The target is frataxin from Spironucleus salmonicida.

Target sequence: MTYSLQVTSVLNNIQSLVEKALNVDTQLSYGVLQFPANNGQYVLNKQNPTQQLWLSSPVSGPSHFDLVDGKFKRNGVEISDLLKRELGIE

Starting binder: MSIEEQIEKVYKELEEVVELAEKDPKKAAKKAEKIRKEYPELLEFIQNLIVLAQMPNAKEIAKGMILEQFKILLELVREKGFEEVKKLNQ

Structure prediction before any mutation:
């Protein structure tokens, strides 16, 4: 599966997760997902040339996640698992 | 105008969009649309940057992500050439 298909799928899944669990408006366009939480703005952004998904979090700051076996990971942590912990989901 | 010169000009123009986005979002949107039309060879690399530049309540996040992405893009173009870099966007 290409990076572009995988990052789009992951961003759609995160958008759905956030909208179902939180009462916030999200915006997802051209590989950029934004929503307010934790007294700030979460921004996720695709980065095609490096095959990464970039995160800016009010809790953990900026980070870059690498595509590993269909998942975006950093230091062994999958991006959706990080977000669930920071947002109090599941 | 060379691809590198176009990349440098787009970066400067996106900085202007970022500065306008909260004060005059309609003017920021018009400038963003002009950027889309002026740089057709770069469009696949800058679509997400145009979205980042117009994010509400996220000016410093946008500045940081846009700058870092342009540095990476310039480095890749200088190292590999634009045709090879286009393959990375697929």
């Amino acid at each position: 599966m290409t990076y572009s298909l995988q990052v789009t799928s992951v961003l759609n899944n995160i958008q759905s997760l956030v909208e179902k669990a939180l009462n916030v408006d999200t915006q997802l366009s051209y590989g950029v997902l934004q929503f307010p939480a934790n007294n700030g703005q979460y921004v996720l952004n695709k980065q095609n040339p490096t095959q990464q998904l970039w995160l800016s979090s009010p809790v953990s700051g900026p980070s870059h996640f690498d595509l590993v076996d269909g998942k975006f990971k950093r230091n062994g942590v999958e991006i959706s698992d990080l977000l669930k912990r920071e947002l109090g989901i599941e | 105008m060379s691809i590198e010169e176009q990349i440098e000009k787009v970066y400067k123009e996106l900085e202007e969009v970022v500065e306008l986005a909260e004060k005059d979002p309609k003017k920021a949107a018009k400038k963003a649309e002009k950027i889309r039309k002026e740089y057709p060879e770069l469009l696949e690399f800058i679509q997400n940057l145009i979205v980042l530049a117009q994010m509400p309540n996220a000016k410093e996040i946008a500045k940081g992500m846009i700058l870092e992405q342009f540095k990476i893009l310039l480095e890749l173009v200088r190292e590999k050439g634009f045709e090879e870099v286009k393959k990375l966007n697929q």

All structures and outcomes here are computed predictions, not measurements.

The first variant is E68I+L88I. Binder Glu68 rests against target Trp54, while binder Leu88 touches target Pro49 and hydrogen-bonds through its backbone to target Gln51. Would this pair make the binder hold on more firmly?

Result: No, less firmly, according to the prediction. The isoleucines still reach Trp54 and Pro49, but the bond to Gln51 disappears and binder Met65 loses touch with Trp54. Branching close to the backbone may fit these helical positions poorly.

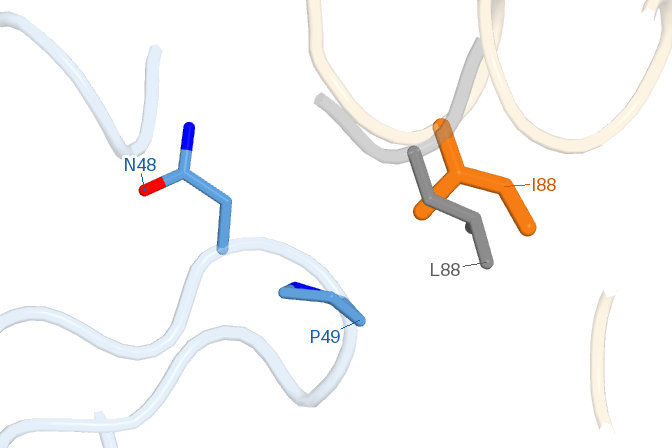
L88I beside target Asn48 and Pro49, with the old side chain gray, the new one orange and target residues blue. Here and below, any dashes link polar atoms that lie close in one sampled model; a bond that most other predictions lack is treated as absent in the text.

Binder Ile61 lies against the target's Val43 and Ser56, and Met65 against its Val43, Asn45 and Trp54. Following I61Y+M65D, how does the binder compare with the starting design?

Result: It is predicted to bind far worse. Tyr61 meets target Gln41 instead, and Asp65 keeps only Trp54. Both leave Val43, probably sacrificing useful hydrophobic contact.

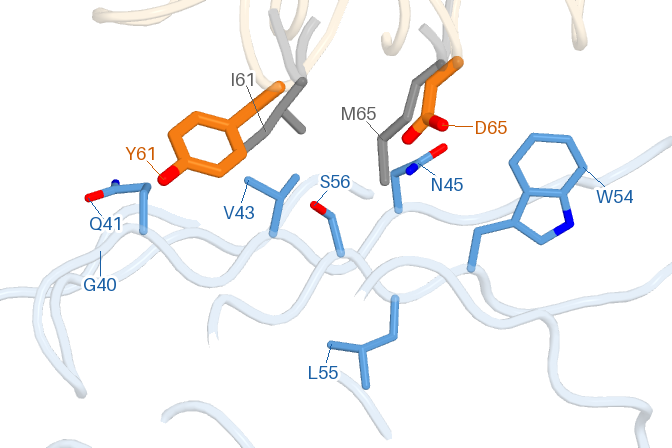
I61Y+M65D near target Gln41, Val43, Asn45 and Trp54.

Binder Asn48 hydrogen-bonds to target Asn45 and the backbone of target Lys46, while binder Leu52 sits against the target's Val32 and Asn45. Would one expect N48G+L52F to bind less well than the starting design?

Result: Yes, much weaker binding is expected. No reliable bound arrangement emerges, so any explanation is tentative. Glycine cannot make asparagine's side-chain bonds, and phenylalanine may be too bulky for leucine's place.

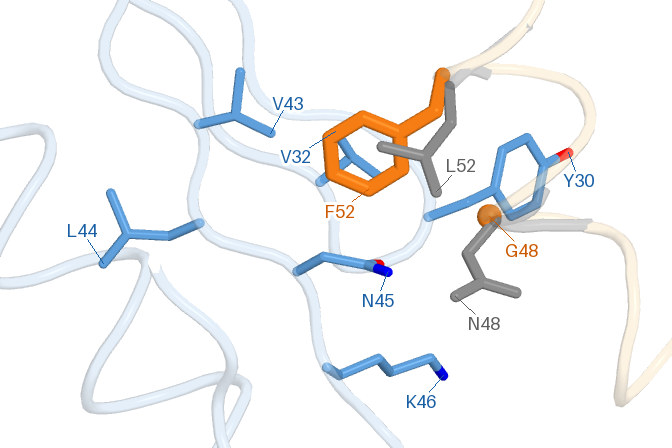
N48G+L52F laid onto the earlier design's pose, near target Val32, Asn45 and Lys46.

M65E+Q69H replaces binder Met65, which spans target Val43, Asn45 and Trp54, and binder Gln69, which hydrogen-bonds to target Gln47 and touches Trp54. Would it tighten or loosen the grip?

Result: Loosen it greatly, in the prediction. His69 keeps the Gln47 bond and trades Trp54 for target Pro49. Glu65 retains only Trp54, and binder Ile61 also leaves Val43. A charge at 65 may be unwelcome beside that nonpolar target residue.

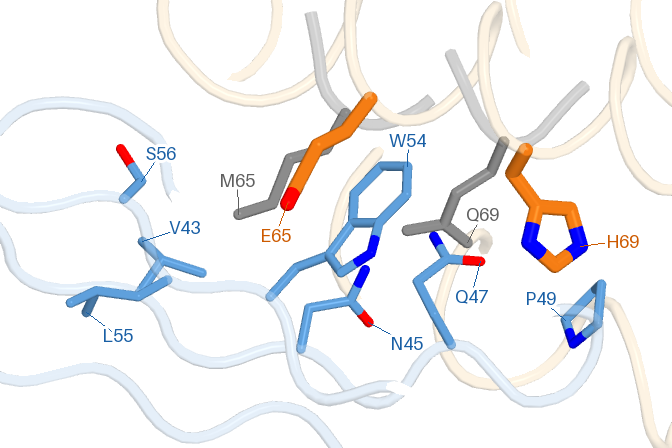
M65E+Q69H near target Val43, Gln47, Pro49 and Trp54.

Next, N48Y+N57M changes binder Asn48, bonded to target Asn45 and Lys46, and the binder's loop residue Asn57, which touches target Gln41. Is that a gain or a loss for binding?

Result: A large predicted loss. The binder's placement is too uncertain to read contacts from. Tyrosine's ring may not fit where a small amide sat, though Met57 could also contribute.

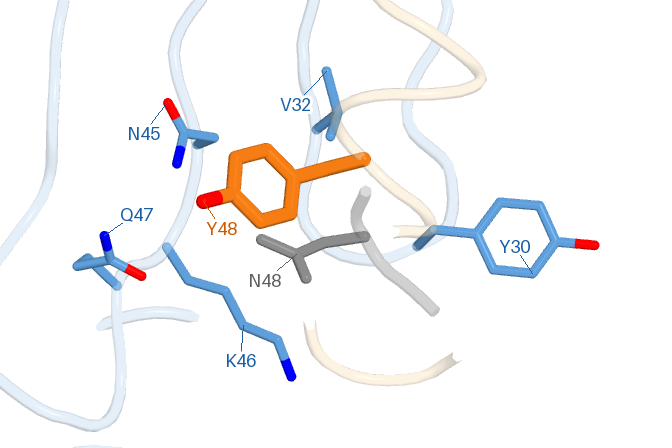
N48Y near target Tyr30, Asn45 and Lys46.

Binder Val51 contacts target Tyr30 and Val32, and its neighbour Leu52 contacts target Val32 and Asn45. Should we expect V51I+L52R to leave binding intact, or change it?

Result: Change it, with predicted binding much worse. Ile51 keeps valine's partners, but Arg52 leaves Val32, touches target Val43 and hydrogen-bonds to target Asn45 and Ser56. Meanwhile binder Asn48 loses its Asn45 bond, and binder Ile61 and Met65 lose Val43. Arginine seems to make its contacts at its neighbours' expense.

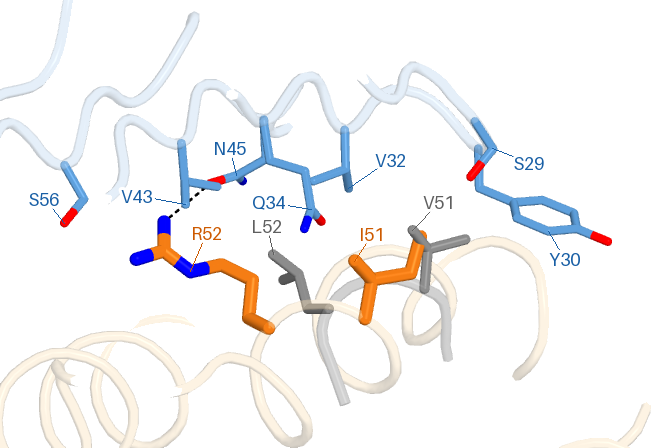
V51I+L52R near target Tyr30, Val32, Val43, Asn45 and Ser56.

The backbone of binder Pro56 hydrogen-bonds to target Gln34, while binder Gln69 bonds to target Gln47 and leans on Trp54. With P56S+Q69S, would the binder hold on more firmly?

Result: Yes, more firmly, the prediction says. Ser56 makes no lasting target contact, and Ser69 keeps the Gln47 bond and touches Trp54. The contacts don't explain the gain, though a smaller residue at 69 might let the helix settle better. Both mutations carry forward into the best design so far.

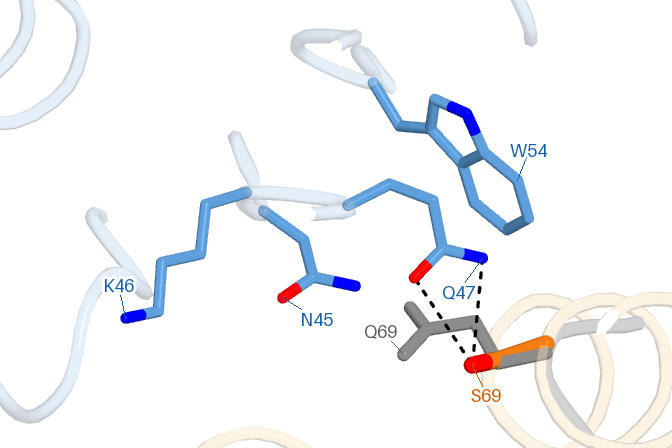
Q69S near target Gln47 and Trp54.

In this design, binder Ile61 and Met65 both touch target Val43 and Ser56, with Met65 also reaching Asn45 and Trp54. After I61T+M65A, how does binding compare with the best design so far?

Result: It is modelled as far worse. Thr61 keeps its partners and adds a hydrogen bond to Ser56, but Ala65 reaches only Trp54. The new bond apparently cannot make up for the nonpolar bulk removed.

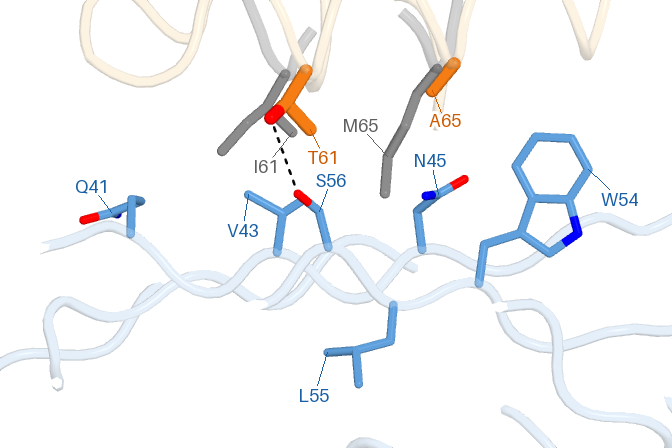
I61T+M65A near target Val43, Trp54 and Ser56.

Binder Phe45 now rests on target Pro49, and binder Leu52 still meets target Val32 and Asn45. Would one anticipate weaker binding from F45L+L52Q?

Result: Yes, far weaker binding is predicted. Leu45 has no consistent target contact, while Gln52 keeps leucine's partners and adds a hydrogen bond to Asn45. Losing the ring against Pro49, placing a polar group beside Val32, or both could be responsible.

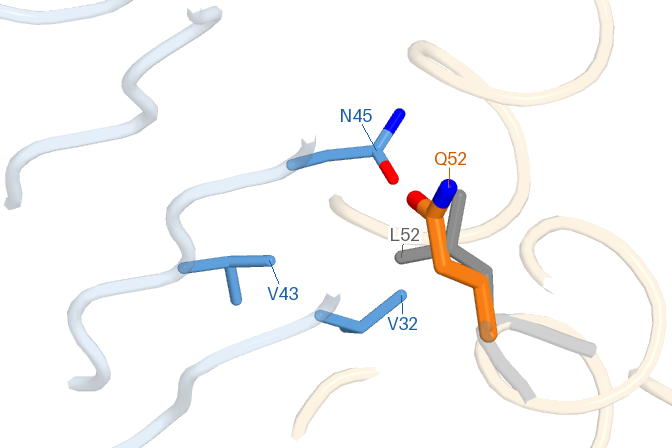
L52Q near target Val32, Val43 and Asn45.

L52F+M65F replaces binder Leu52, which touches target Val32 and Asn45, and binder Met65, which touches target Val43, Asn45, Trp54 and Ser56. Would the rings tighten or loosen the grip?

Result: The predicted grip loosens sharply. Phe52 trades Asn45 for Val43, and Phe65 loses Val43. Binder Met55 also loses Val43, and binder Ile61 loses Ser56. The rings probably crowd their neighbours, suggesting that shape matters here as well as hydrophobicity.

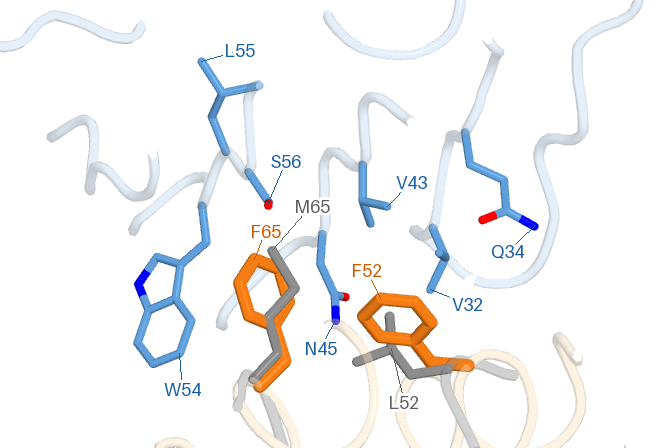
L52F+M65F near target Val32, Val43, Asn45 and Trp54.

N48P+M65N removes binder Asn48, with its bonds to target Asn45 and Lys46, along with Met65, spread across target Val43, Asn45, Trp54 and Ser56. Would this be a gain or a loss?

Result: Neither; predicted binding is about the same, and the best design so far stays. Pro48 touches Lys46, while Asn65 touches Trp54 and hydrogen-bonds to Asn45, perhaps taking over from binder Asn48. Binder Asn57 also gains a bond to target Gln34. Neither original residue appears indispensable, at least in this combination.

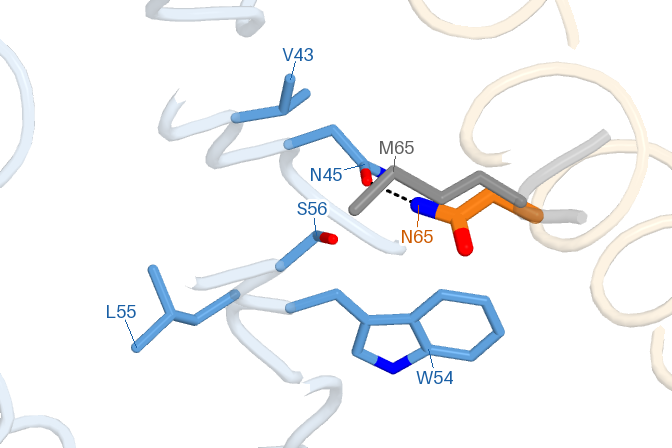
M65N near target Val43, Asn45 and Trp54.

N48Q+L88M lengthens binder Asn48, the partner of target Asn45 and Lys46, and replaces binder Leu88, which sits against target Pro49. Should binding stay intact or change?

Result: It is predicted to change for the worse. Both new residues only graze the target, and the hydrogen bonds from position 48 are gone. Binder Leu52 also loses Asn45, and binder Leu76 loses Pro49. Glutamine's extra carbon may put its amide out of position.

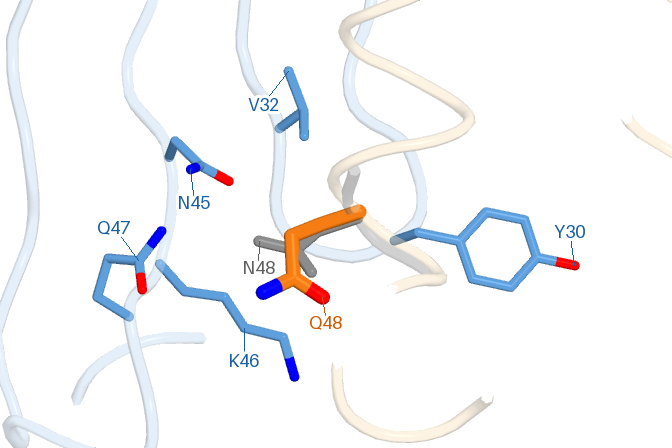
N48Q near target Tyr30, Asn45 and Lys46.

Binder Gln47 lies against target Tyr30, and binder Asn89 touches and hydrogen-bonds to target Asn48. Would Q47M+N89S give a firmer hold?

Result: Yes, a firmer hold is predicted. Met47 stays on Tyr30, and Ser89 touches target Asn48 without the hydrogen bond. Methionine may suit the aromatic ring better than a polar amide does, although the two mutations' effects cannot be separated. Both join the best design so far.

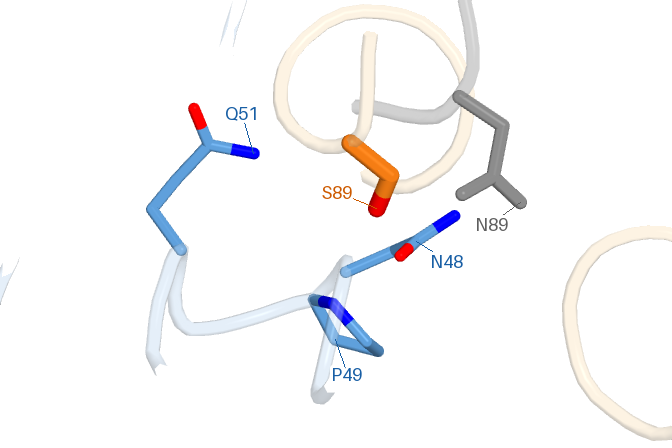
N89S near target Asn48, Pro49 and Gln51.

Binder Leu52 contacts target Val32 and Asn45, and binder Leu76 contacts target Pro49. How does L52M+L76S compare with the best design so far?

Result: Its predicted binding is worse. Met52 keeps the same partners, but Ser76 only brushes Pro49, and binder Ile61 loses target Ser56. Some contacts appear elsewhere, yet less nonpolar cover for Pro49, or a looser fit at 52, may outweigh them.

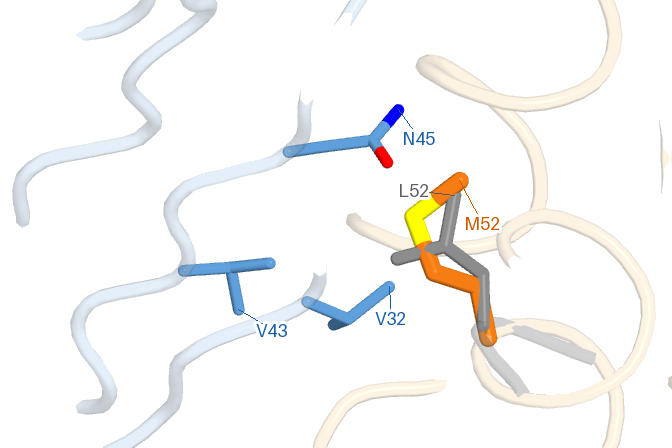
L52M near target Val32, Val43 and Asn45.

Binder Glu68 now touches target Trp54 and hydrogen-bonds to target His64, while the backbone of binder Gln90 bonds to target Ser4. Would one expect E68K+Q90L to bind less well?

Result: Yes, weaker binding is expected. Lys68 keeps Trp54 but loses the His64 bond, and Leu90 makes a backbone-to-backbone bond with target Tyr3 instead of bonding to Ser4. An acidic side chain is plausibly the better partner for histidine.

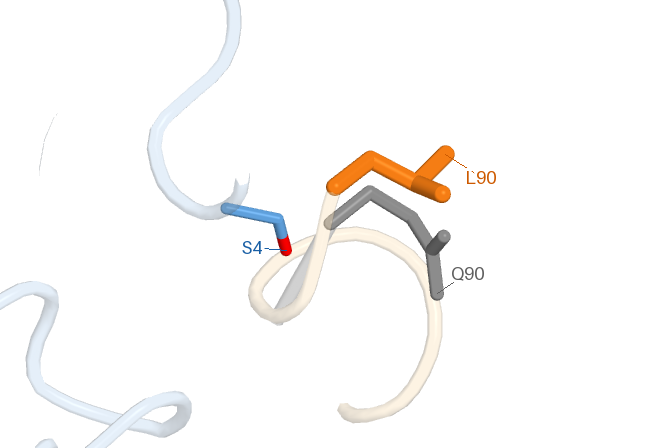
Q90L near target Ser4.

Binder Leu88 hydrogen-bonds through its backbone to target Gln51, and binder Ser89 touches target Asn48. Would L88F+S89G tighten or loosen the grip?

Result: Loosen it, as modelled. Phe88 reaches target Asn48 and Pro49 but lacks the Gln51 bond, and Gly89 has no stable contact. A bulky ring followed by a flexible glycine may unsettle the end of this helix.

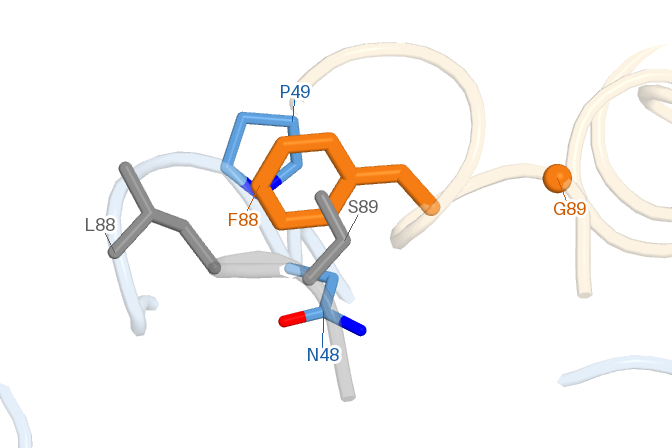
L88F+S89G near target Asn48 and Pro49, with the old binder laid onto the new pose.

The best design overall carries Q47M+P56S+Q69S+N89S. It is predicted to bind far better than the starting design, with a confidently modelled interface.

Final binder: MSIEEQIEKVYKELEEVVELAEKDPKKAAKKAEKIRKEYPELLEFIMNLIVLAQMSNAKEIAKGMILESFKILLELVREKGFEEVKKLSQ

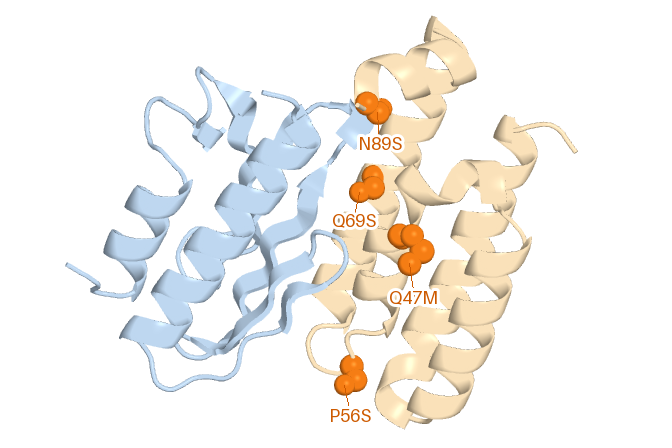
The final complex, with the target pale blue, the binder pale orange and side chains that differ from the start as orange spheres.

What does this target want from a binder? Since the mutations all came in pairs, preferences at single positions are inferences. The predictions favor nonpolar, nonaromatic side chains across the target's strands: binder Met47 and Val51 at target Tyr30, Leu52 at Val32, and Met55, Ile61 and Met65 around Val43, with Met65 and Ile72 against Trp54. Binder Phe45 and Leu76 cover target Pro49.

Among polar contacts, they favor binder Asn48 bonding to target Asn45 and Lys46, Glu68 to His64, and a small Ser69 to Gln47. Pro48 together with Asn65 is a comparable alternative, perhaps because Asn45 still has a partner. At the binder's tail, they favor Leu88, Ser89 and Gln90, with backbone bonds to target Gln51 and Ser4.

The predictions argue against rings or charges at binder positions 52 and 65, and every variant that replaces Leu52, Ile61, Glu68 or Leu88 fares worse. They also discourage giving up nonpolar contact for an extra hydrogen bond, since good fit against the target's strands appears to count for more.